# Point mutations in a minibinder against an Anabaena ADP-ribosyltransferase

Target, an NAD(+)--protein-arginine ADP-ribosyltransferase from Anabaena (possibly a single domain): MTDQEYLGMIEKLEYILDRKFHGTTAEEKAIYYYFYDYLWLNEDLRLGRYNFHADFISKFLKSLKPYQGKLYRGGYFLLEDLEDNYKIGSEVIWHGFTSASLSEDVAKSFANKADKAGNNFVKTLFLFDSKNAKPVFNLHPLIIGDAKECIFDRDSKFLISDRTSENGLLEIYMKEV

Starting minibinder, 78 residues: MLPYEGKISFDDFVKALRVAVLYAEVDGGTPESRDEFQTSFSLFAARFGLEITPETAERFFDNADDEDVVRALFEAVQ

This is the structural model for those sequences.
Amino acid sequence: MTDQEYLGMIEKLEYILDRKFHGTTAEEKAIYYYFYDYLWLNEDLRLGRYNFHADFISKFLKSLKPYQGKLYRGGYFLLEDLEDNYKIGSEVIWHGFTSASLSEDVAKSFANKADKAGNNFVKTLFLFDSKNAKPVFNLHPLIIGDAKECIFDRDSKFLISDRTSENGLLEIYMKEV
Amino acid sequence: MLPYEGKISFDDFVKALRVAVLYAEVDGGTPESRDEFQTSFSLFAARFGLEITPETAERFFDNADDEDVVRALFEAVQ
């Protein structure tokens, strides 16, 4: 898809969503769309499907300086999936773009939403050693809580280096490889 | 963005539906792209406790621009 074709699709999305995304270039529109995403993008990538935003988002991220250090991601996950796929010493590939925070407290706040997810979900905190995640927190057009967001590009690979449980929170240590 | 789970408003549901239809149409509206829509939209809806059959998903697809039809379908799957 050309830049002009992509910008035409963004205009259609802006109409549907009743919202104008920041930026002028295809890559800029793509990252600002990602910040607002109604979640088809990462679902498509997890299902092994083509999504026309993905190449433009990756191209934008490639232009940014990588962050090396600790990042945190909170959530709630099916216990069975975590037991089957996140054993110490295994590698996992996260096919979607992965948002993570410089702030452990921000990430824990997302994990606390597990109370809405049902009894078979576990409050989980992923603790990353990042090599290539890209800081994007200065790009948010509105400061909707300071998430201190960094983004791992699609198809990032992680080694599960440790796994602990503390106060009802499952902690999974993830080293980018 | 982390996924937000819970109750979805009709307005947010309609926006998500129309985006999903746009994605299927960009891929040329083939039988394969419609099958992908049915799978993706059903998974999306399941995050909000909505069970959508393939037949109902096709009705959402075909009527995405008719708010009255979409509202009736949305209410029926609550």
């Amino acid at each position: 898809m050309t830049d002009q074709e992509y910008l035409g699709m963004i205009e259609k999305l802006e109409y549907i969503l009743d919202r104008k995304f920041h930026g002028t270039t295809a890559e800029e529109k793509a990252i600002y769309y990602y910040f607002y995403d109604y979640l088809w993008l990462n679902e498509d990538l997890r299902l092994g499907r083509y999504n026309f935003h993905a190449d433009f988002i990756s191209k934008f991220l490639k232009s940014l300086k990588p962050y090396q250090g600790k990042l945190y991601r909170g959530g709630y996950f099916l216990l069975e999936d975590l037991e089957d796929n996140y054993k110490i010493g295994s590698e996992v590939i996260w096919h979607g773009f992965t948002s993570a925070s410089l702030s452990e407290d921000v990430a824990k706040s997302f994990a606390n939403k597990a109370d809405k997810a049902g009894n078979n979900f576990v409050k989980t905190l992923f603790l990353f050693d990042s090599k290539n995640a890209k800081p994007v927190f200065n790009l948010h057009p509105l400061i909707i809580g300071d998430a201190k967001e960094c983004i791992f590009d699609r198809d990032s690979k992680f080694l599960i280096s440790d796994r602990t449980s503390e106060n009802g929170l499952l902690e999974i240590y993830m080293k980018e490889v | 963005m982390l996924p937000y789970e819970g109750k979805i408003s009709f307005d947010d549901f309609v926006k998500a539906l129309r985006v999903a239809v746009l994605y299927a149409e960009v891929d040329g509206g083939t039988p394969e792209s419609r099958d992908e829509f049915q799978t993706s939209f059903s998974l999306f809806a399941a995050r909000f406790g909505l069970e959508i059959t393939p037949e109902t998903a096709e009705r959402f697809f075909d009527n995405a621009d008719d708010e009255d039809v979409v509202r009736a379908l949305f209410e029926a799957v609550q």

The target site is largely helical, with hydrophobic Met9, Leu13, Ile16 and Leu17 and charged Glu43, Asp44 and Arg46. Loops add Tyr38, Leu39, Trp40, Arg49, Tyr50 and Phe52, and the site also takes in His53, Ala117 and Phe121.

All structures and binding changes here come from computation, and none was measured in the lab. Each variant is made from and compared with the best design so far, called the parent. Mutations are always in the binder. The first parent, the starting design, cannot be placed reliably on the target.

1. Asp27 to Lys, in helix 1, is expected to improve binding greatly. The binder now takes a defined pose, with Lys27 forming a salt bridge to target Asp44, hydrogen bonding to the backbone of target Tyr50 and resting against that residue. The original aspartate would probably be repelled by Asp44, whereas lysine offers both the opposite charge and a longer reach. This variant becomes the parent.

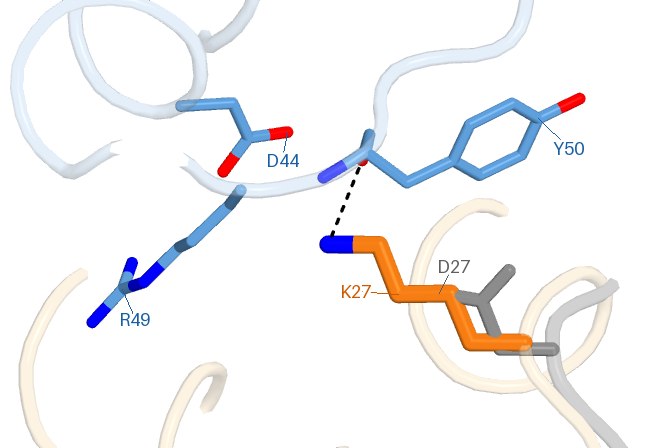
Asp27 to Lys beside target Asp44, Arg49 and Tyr50, with the old side chain gray, the new one orange and target residues blue. Dashes in these pictures mark polar contacts in a single prediction; the description keeps to bonds found in a majority of the models.

2. Variant Ala16 to Thr, also in helix 1, behaves in the model as a compromised binder. The backbone of Ala16 hydrogen bonds to target Trp40, while Thr16 only leans against it. Binder Val19 also loses contact with Trp40, although Lys15 gains a hydrogen bond to the backbone of target Leu17. The branched threonine may crowd the tryptophan. Ala16 stays.

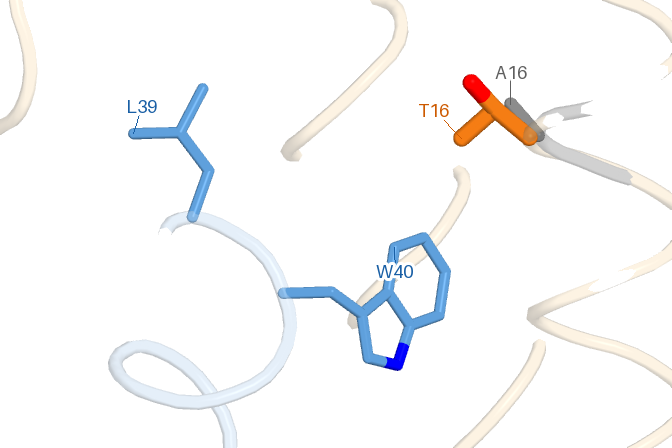
Ala16 to Thr, with target Leu39 and Trp40.

3. Here Lys27 to Ile is examined. Predicted binding is sharply diminished, and the binder no longer has a dependable pose. Isoleucine can supply neither the salt bridge to target Asp44 nor the hydrogen bond to Tyr50. Since both Asp and Ile leave the pose undefined, lysine seems to contribute more than the removal of a negative charge, and it is retained.

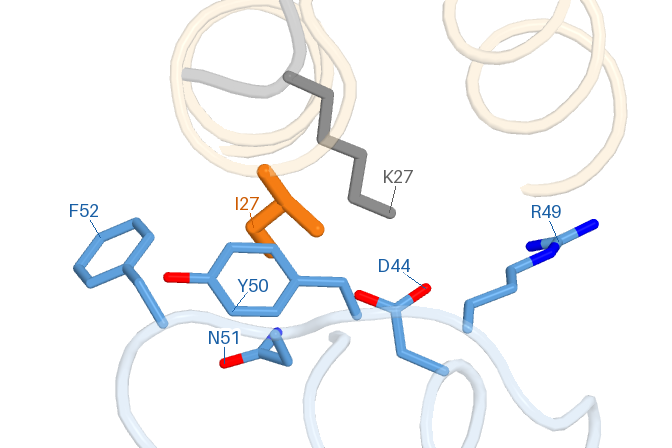
Lys27 to Ile laid onto the parent's pose, with target Asp44, Arg49, Tyr50 and Phe52.

4. In the presence of Val19 to Thr and Phe37 to Tyr, modelled binding appears enhanced. In helix 1, Thr19 keeps valine's contacts with target Leu13 and Trp40 but gives up Leu17. In helix 2, Tyr37 grazes target Tyr50 and Phe52, where phenylalanine had no consistent partner. Binder Leu22 gains contact with target Met9 and Ile16, and binder Tyr23 with Met9. Meanwhile, the Ala16–Trp40 and Lys27–Tyr50 hydrogen bonds disappear, as does Tyr23's packing against target His53. The added hydrophobic contact may outweigh these losses, but neither mutation can be credited alone. Both enter the parent.

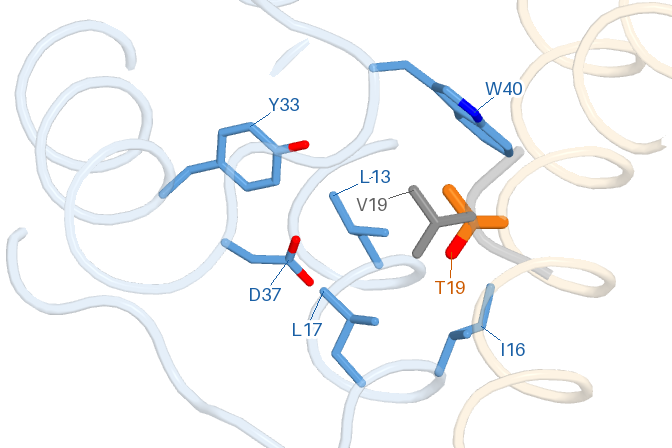
Val19 to Thr, with target Leu13, Ile16, Leu17 and Trp40.

5. For Leu43 to Asp in helix 2 with Ala72 to Glu in helix 4, the predicted binding outlook is strongly negative. The variant cannot be placed with confidence. Neither original residue touches the target consistently, so direct contacts do not explain this. A charge replacing leucine could disturb the binder's own helical packing, though this pair cannot separate the two effects. The parent is unchanged.

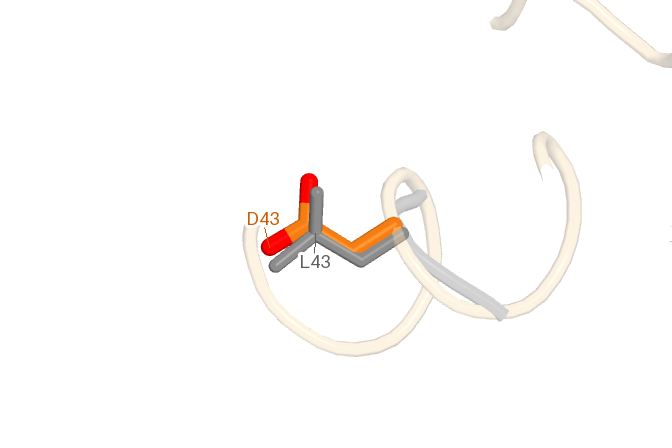
Leu43 to Asp laid onto the parent's pose, with no target residue near enough to draw.

6. In the computational screen, Tyr23 to Gln with Glu36 to Arg is predicted to weaken binding severely. In the parent, Tyr23 of helix 1 lies against target Met9, Trp40 and Phe52 and hydrogen bonds to His53, while Glu36 of helix 2 brushes target Arg49. The variant binds in a different pose, with Gln23 against target Leu39 and Arg36 hydrogen bonded to the backbone of target Phe35. Losing the aromatic ring and placing a positive charge near Arg49 are both plausible causes. Neither mutation is kept.

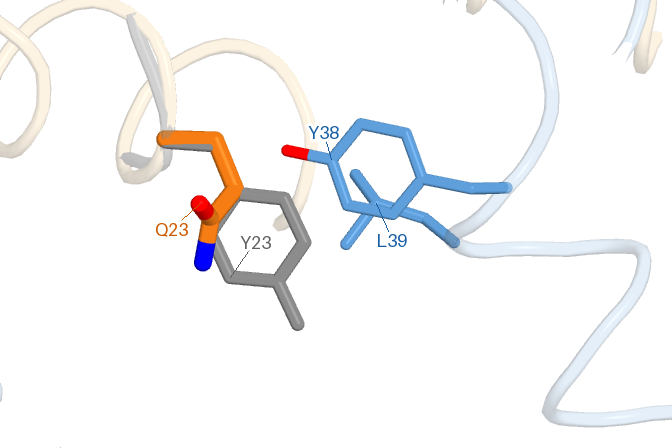
Tyr23 to Gln, with the parent laid onto the variant's pose and target Tyr38 and Leu39 drawn.

7. Phe44 to Leu, in helix 2, is expected to leave binding about as it is. Phenylalanine contacts target Leu39 and Trp40, and the smaller leucine keeps only Trp40. Binder Arg47 also comes near the like-charged target Arg46. A hydrophobic side chain against Trp40 seems sufficient here, even without a ring. With no clear gain, Phe44 remains.

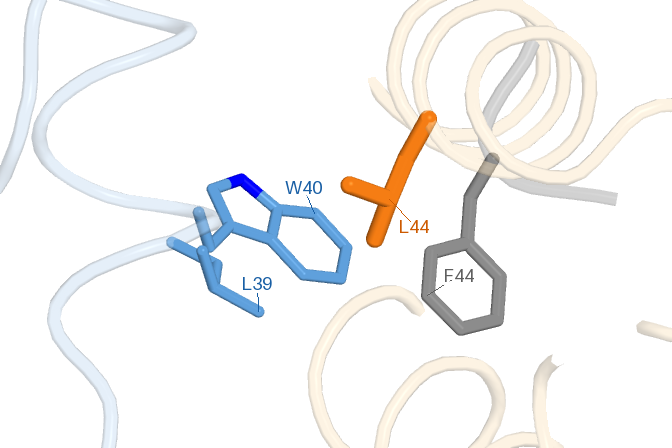
Phe44 to Leu, with target Leu39 and Trp40.

8. Variant Phe44 to Gln is modelled as a badly compromised binder. Gln44 still touches target Leu39 and Trp40 and adds a hydrogen bond to Glu43, but the pose shifts. Ala16 and Lys27 recover their hydrogen bonds to target Trp40 and Tyr50, while Tyr23 leaves target Met9 and Lys27 approaches the positive target Arg49. Taken with the leucine result, this suggests that position 44 needs a nonpolar side chain, and that extra hydrogen bonds do not compensate. The mutation is dropped.

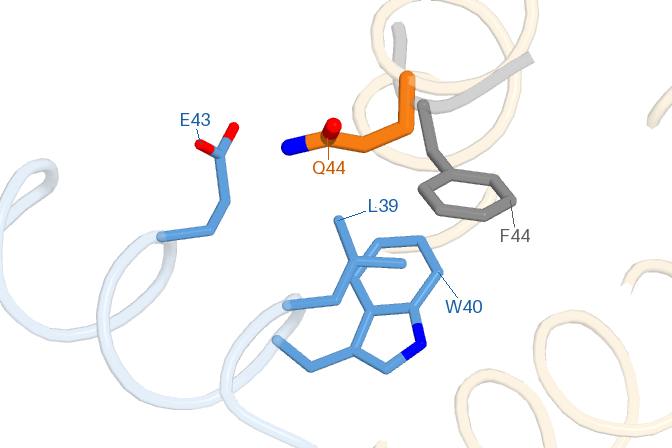
Phe44 to Gln, with the parent laid onto the variant's pose and target Leu39, Trp40 and Glu43 drawn.

9. Here Tyr37 to Trp is examined together with Phe44 to Leu. Computed binding is greatly diminished, and the binder adopts another pose. Trp37 meets target Trp40 instead of Tyr50 and Phe52, and Leu44 touches Trp40 and Glu43 instead of Leu39 and Trp40. Because Leu44 alone is roughly neutral, the bulkier Trp37 is the likelier cause, by itself or in combination. The parent stands.

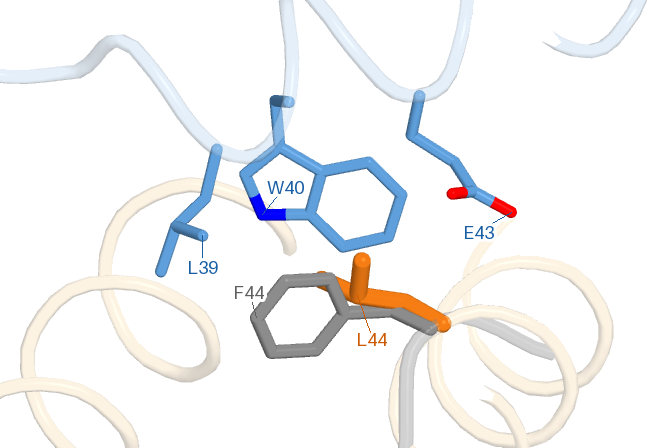
Phe44 to Leu, with the parent laid onto the variant's pose and target Leu39, Trp40 and Glu43 drawn.

10. In the presence of Glu36 to Arg and Tyr37 to Gly, predicted binding appears much diminished. Arg36 hydrogen bonds to the backbone of target Phe35 in place of glutamate's light contact with Arg49, and Gly37 loses tyrosine's touch on Tyr50 and Phe52. As the pose shifts, binder Thr19 leaves target Leu13, and binder Tyr23 and Val26 leave Met9. Arg36 is shared with variant 6, which makes it suspect, but glycine could also loosen helix 2. Both mutations are discarded.

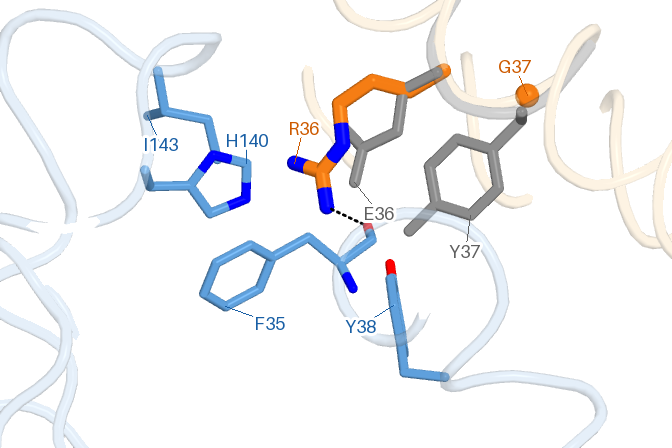
Glu36 to Arg and Tyr37 to Gly, with the parent laid onto the variant's pose and target Phe35, Tyr38, His140 and Ile143 drawn.

11. For Ala72 to Glu alone, the predicted binding outlook is positive. Neither residue makes lasting contact with the target from helix 4, so the interface offers no explanation. An effect on the binder's fold or overall charge is possible. The result also points to Asp43 as the probable liability in variant 5. Glu72 is carried forward.

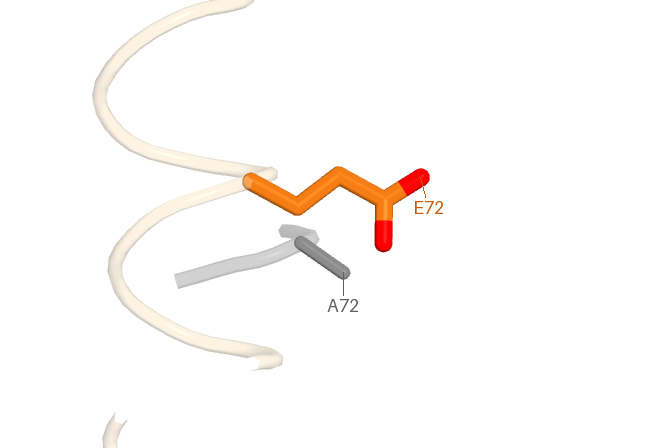
Ala72 to Glu, with no target residue near enough to draw.

12. In the computational screen, Tyr4 to Ser is predicted to weaken binding. Tyr4, in the binder's N-terminal loop, rests against target Ala117, and serine makes no regular contact. The large ring probably spans a gap that a short side chain cannot. Tyr4 is retained.

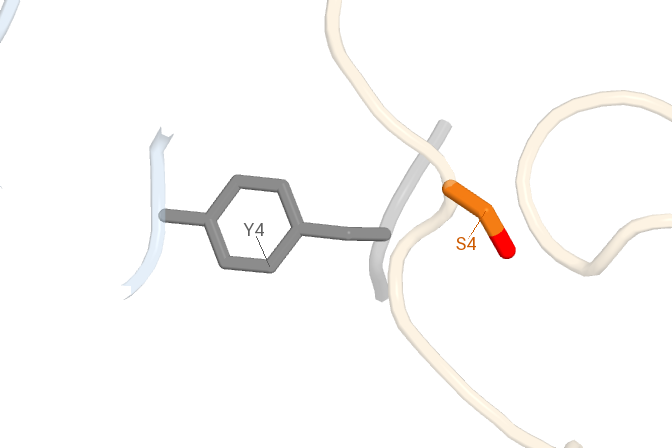
Tyr4 to Ser, with the parent laid onto the variant's pose and no target residue near enough to draw.

13. Leu2 to Ser, in the same loop, is expected to weaken binding markedly. Leucine just reaches target Phe121, whereas serine skims Tyr76 and Ala117. Further away, binder Thr19 loses target Leu13, Leu22 and Tyr23 lose target Met9, and Lys27 nears the like-charged target Arg49. New hydrogen bonds from Tyr23 to target Tyr33 and from Tyr37 to target Asp44 evidently do not offset this. Leucine may help hold the binder in register, and it stays.

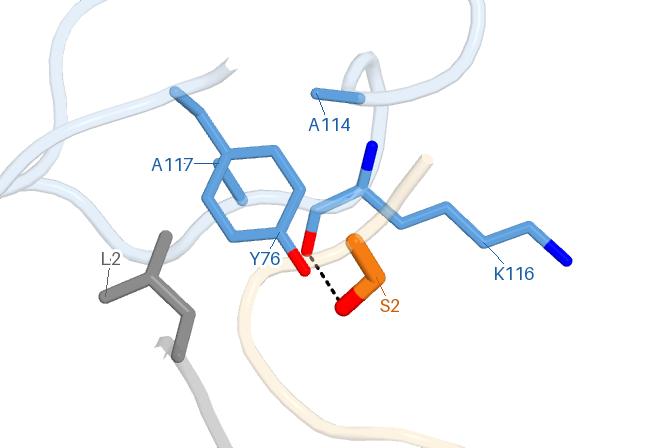
Leu2 to Ser, with the parent laid onto the variant's pose and target Tyr76, Ala114, Lys116 and Ala117 drawn.

14. Variant Leu2 to Thr behaves in the model as a poorer binder, though the loss is smaller than with serine. Threonine keeps leucine's marginal contact with target Phe121, so the contacts do not account for the decline. The order Leu, Thr, Ser is consistent with a preference for hydrophobic bulk. The parent is unchanged.

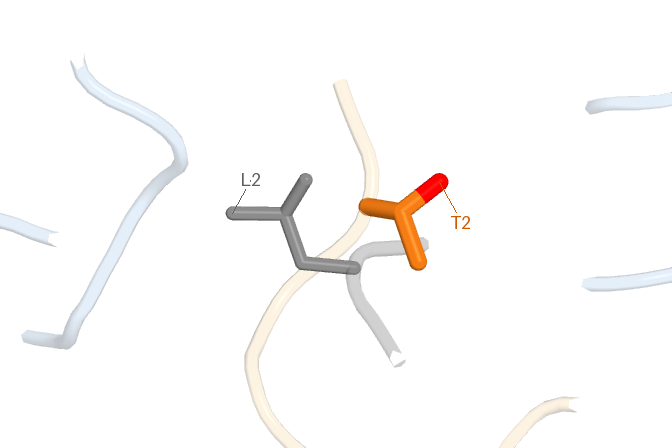
Leu2 to Thr, with the parent laid onto the variant's pose and no target residue near enough to draw.

15. Here Lys15 to Met, in helix 1, is examined. Predicted binding is heavily diminished, and no reliable pose emerges. Lys15 lies against target Leu17, a contact that methionine should in principle be able to make. The lost charge may therefore matter, although no salt bridge is seen in the parent. Lys15 is kept.

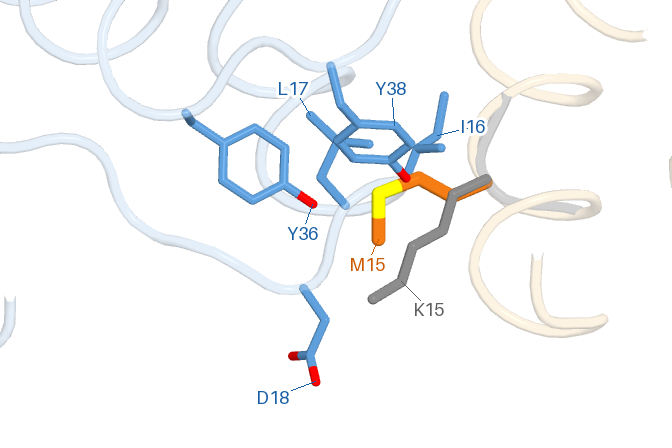
Lys15 to Met laid onto the parent's pose, with target Ile16, Leu17, Asp18 and Tyr38.

The best design overall is variant 11, carrying Val19 to Thr, Asp27 to Lys, Phe37 to Tyr and Ala72 to Glu. Its interface is confidently modelled, and it is predicted to bind far better than the starting design.

Final sequence: MLPYEGKISFDDFVKALRTAVLYAEVKGGTPESRDEYQTSFSLFAARFGLEITPETAERFFDNADDEDVVRELFEAVQ

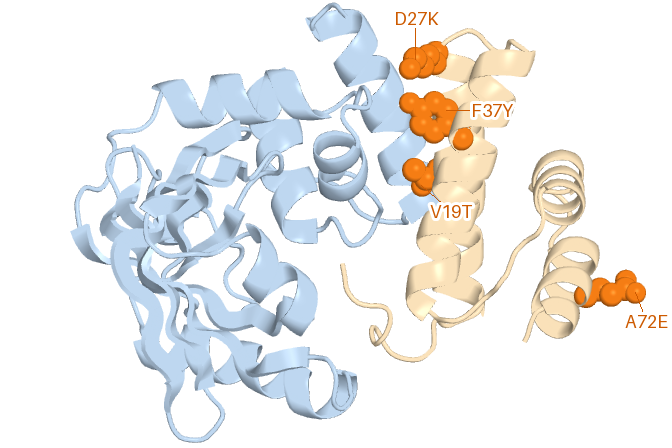
The whole final complex, with the target pale blue, the binder pale orange and side chains that differ from the start shown as orange spheres.

The predictions favor a binder that covers target Trp40 and the hydrophobic face formed by Met9, Leu13 and Ile16. In helix 1, Thr19, Ala20 and Tyr23 surround Trp40, while Leu22, Tyr23 and Val26 meet Met9, and Tyr23 hydrogen bonds to His53. From helix 2, Phe44 covers target Tyr38, Leu39 and Trp40. Hydrogen bonds run from binder Ser40 and the Glu36 backbone to target Arg49, and from binder Arg47 to the backbone of Tyr38 and Leu39.

Among the binder side chains tested, the predictions favor Phe or Leu at 44, small Ala at 16, large Leu and Tyr at 2 and 4, and Lys at 15. Lys27 establishes the pose, although its salt bridge to target Asp44 is not among the final design's contacts. Thr19 and Tyr37 are supported as a pair, and Glu72 helps for no visible reason. The predictions disfavor Asp or Ile at 27, Met at 15, Gln at 44 and small polar residues at 2 and 4. Gln23, Arg36, Trp37, Gly37 and Asp43 also look unfavorable, but are seen only in combinations. Above all, they argue against trading hydrophobic contact with target Met9 for new hydrogen bonds.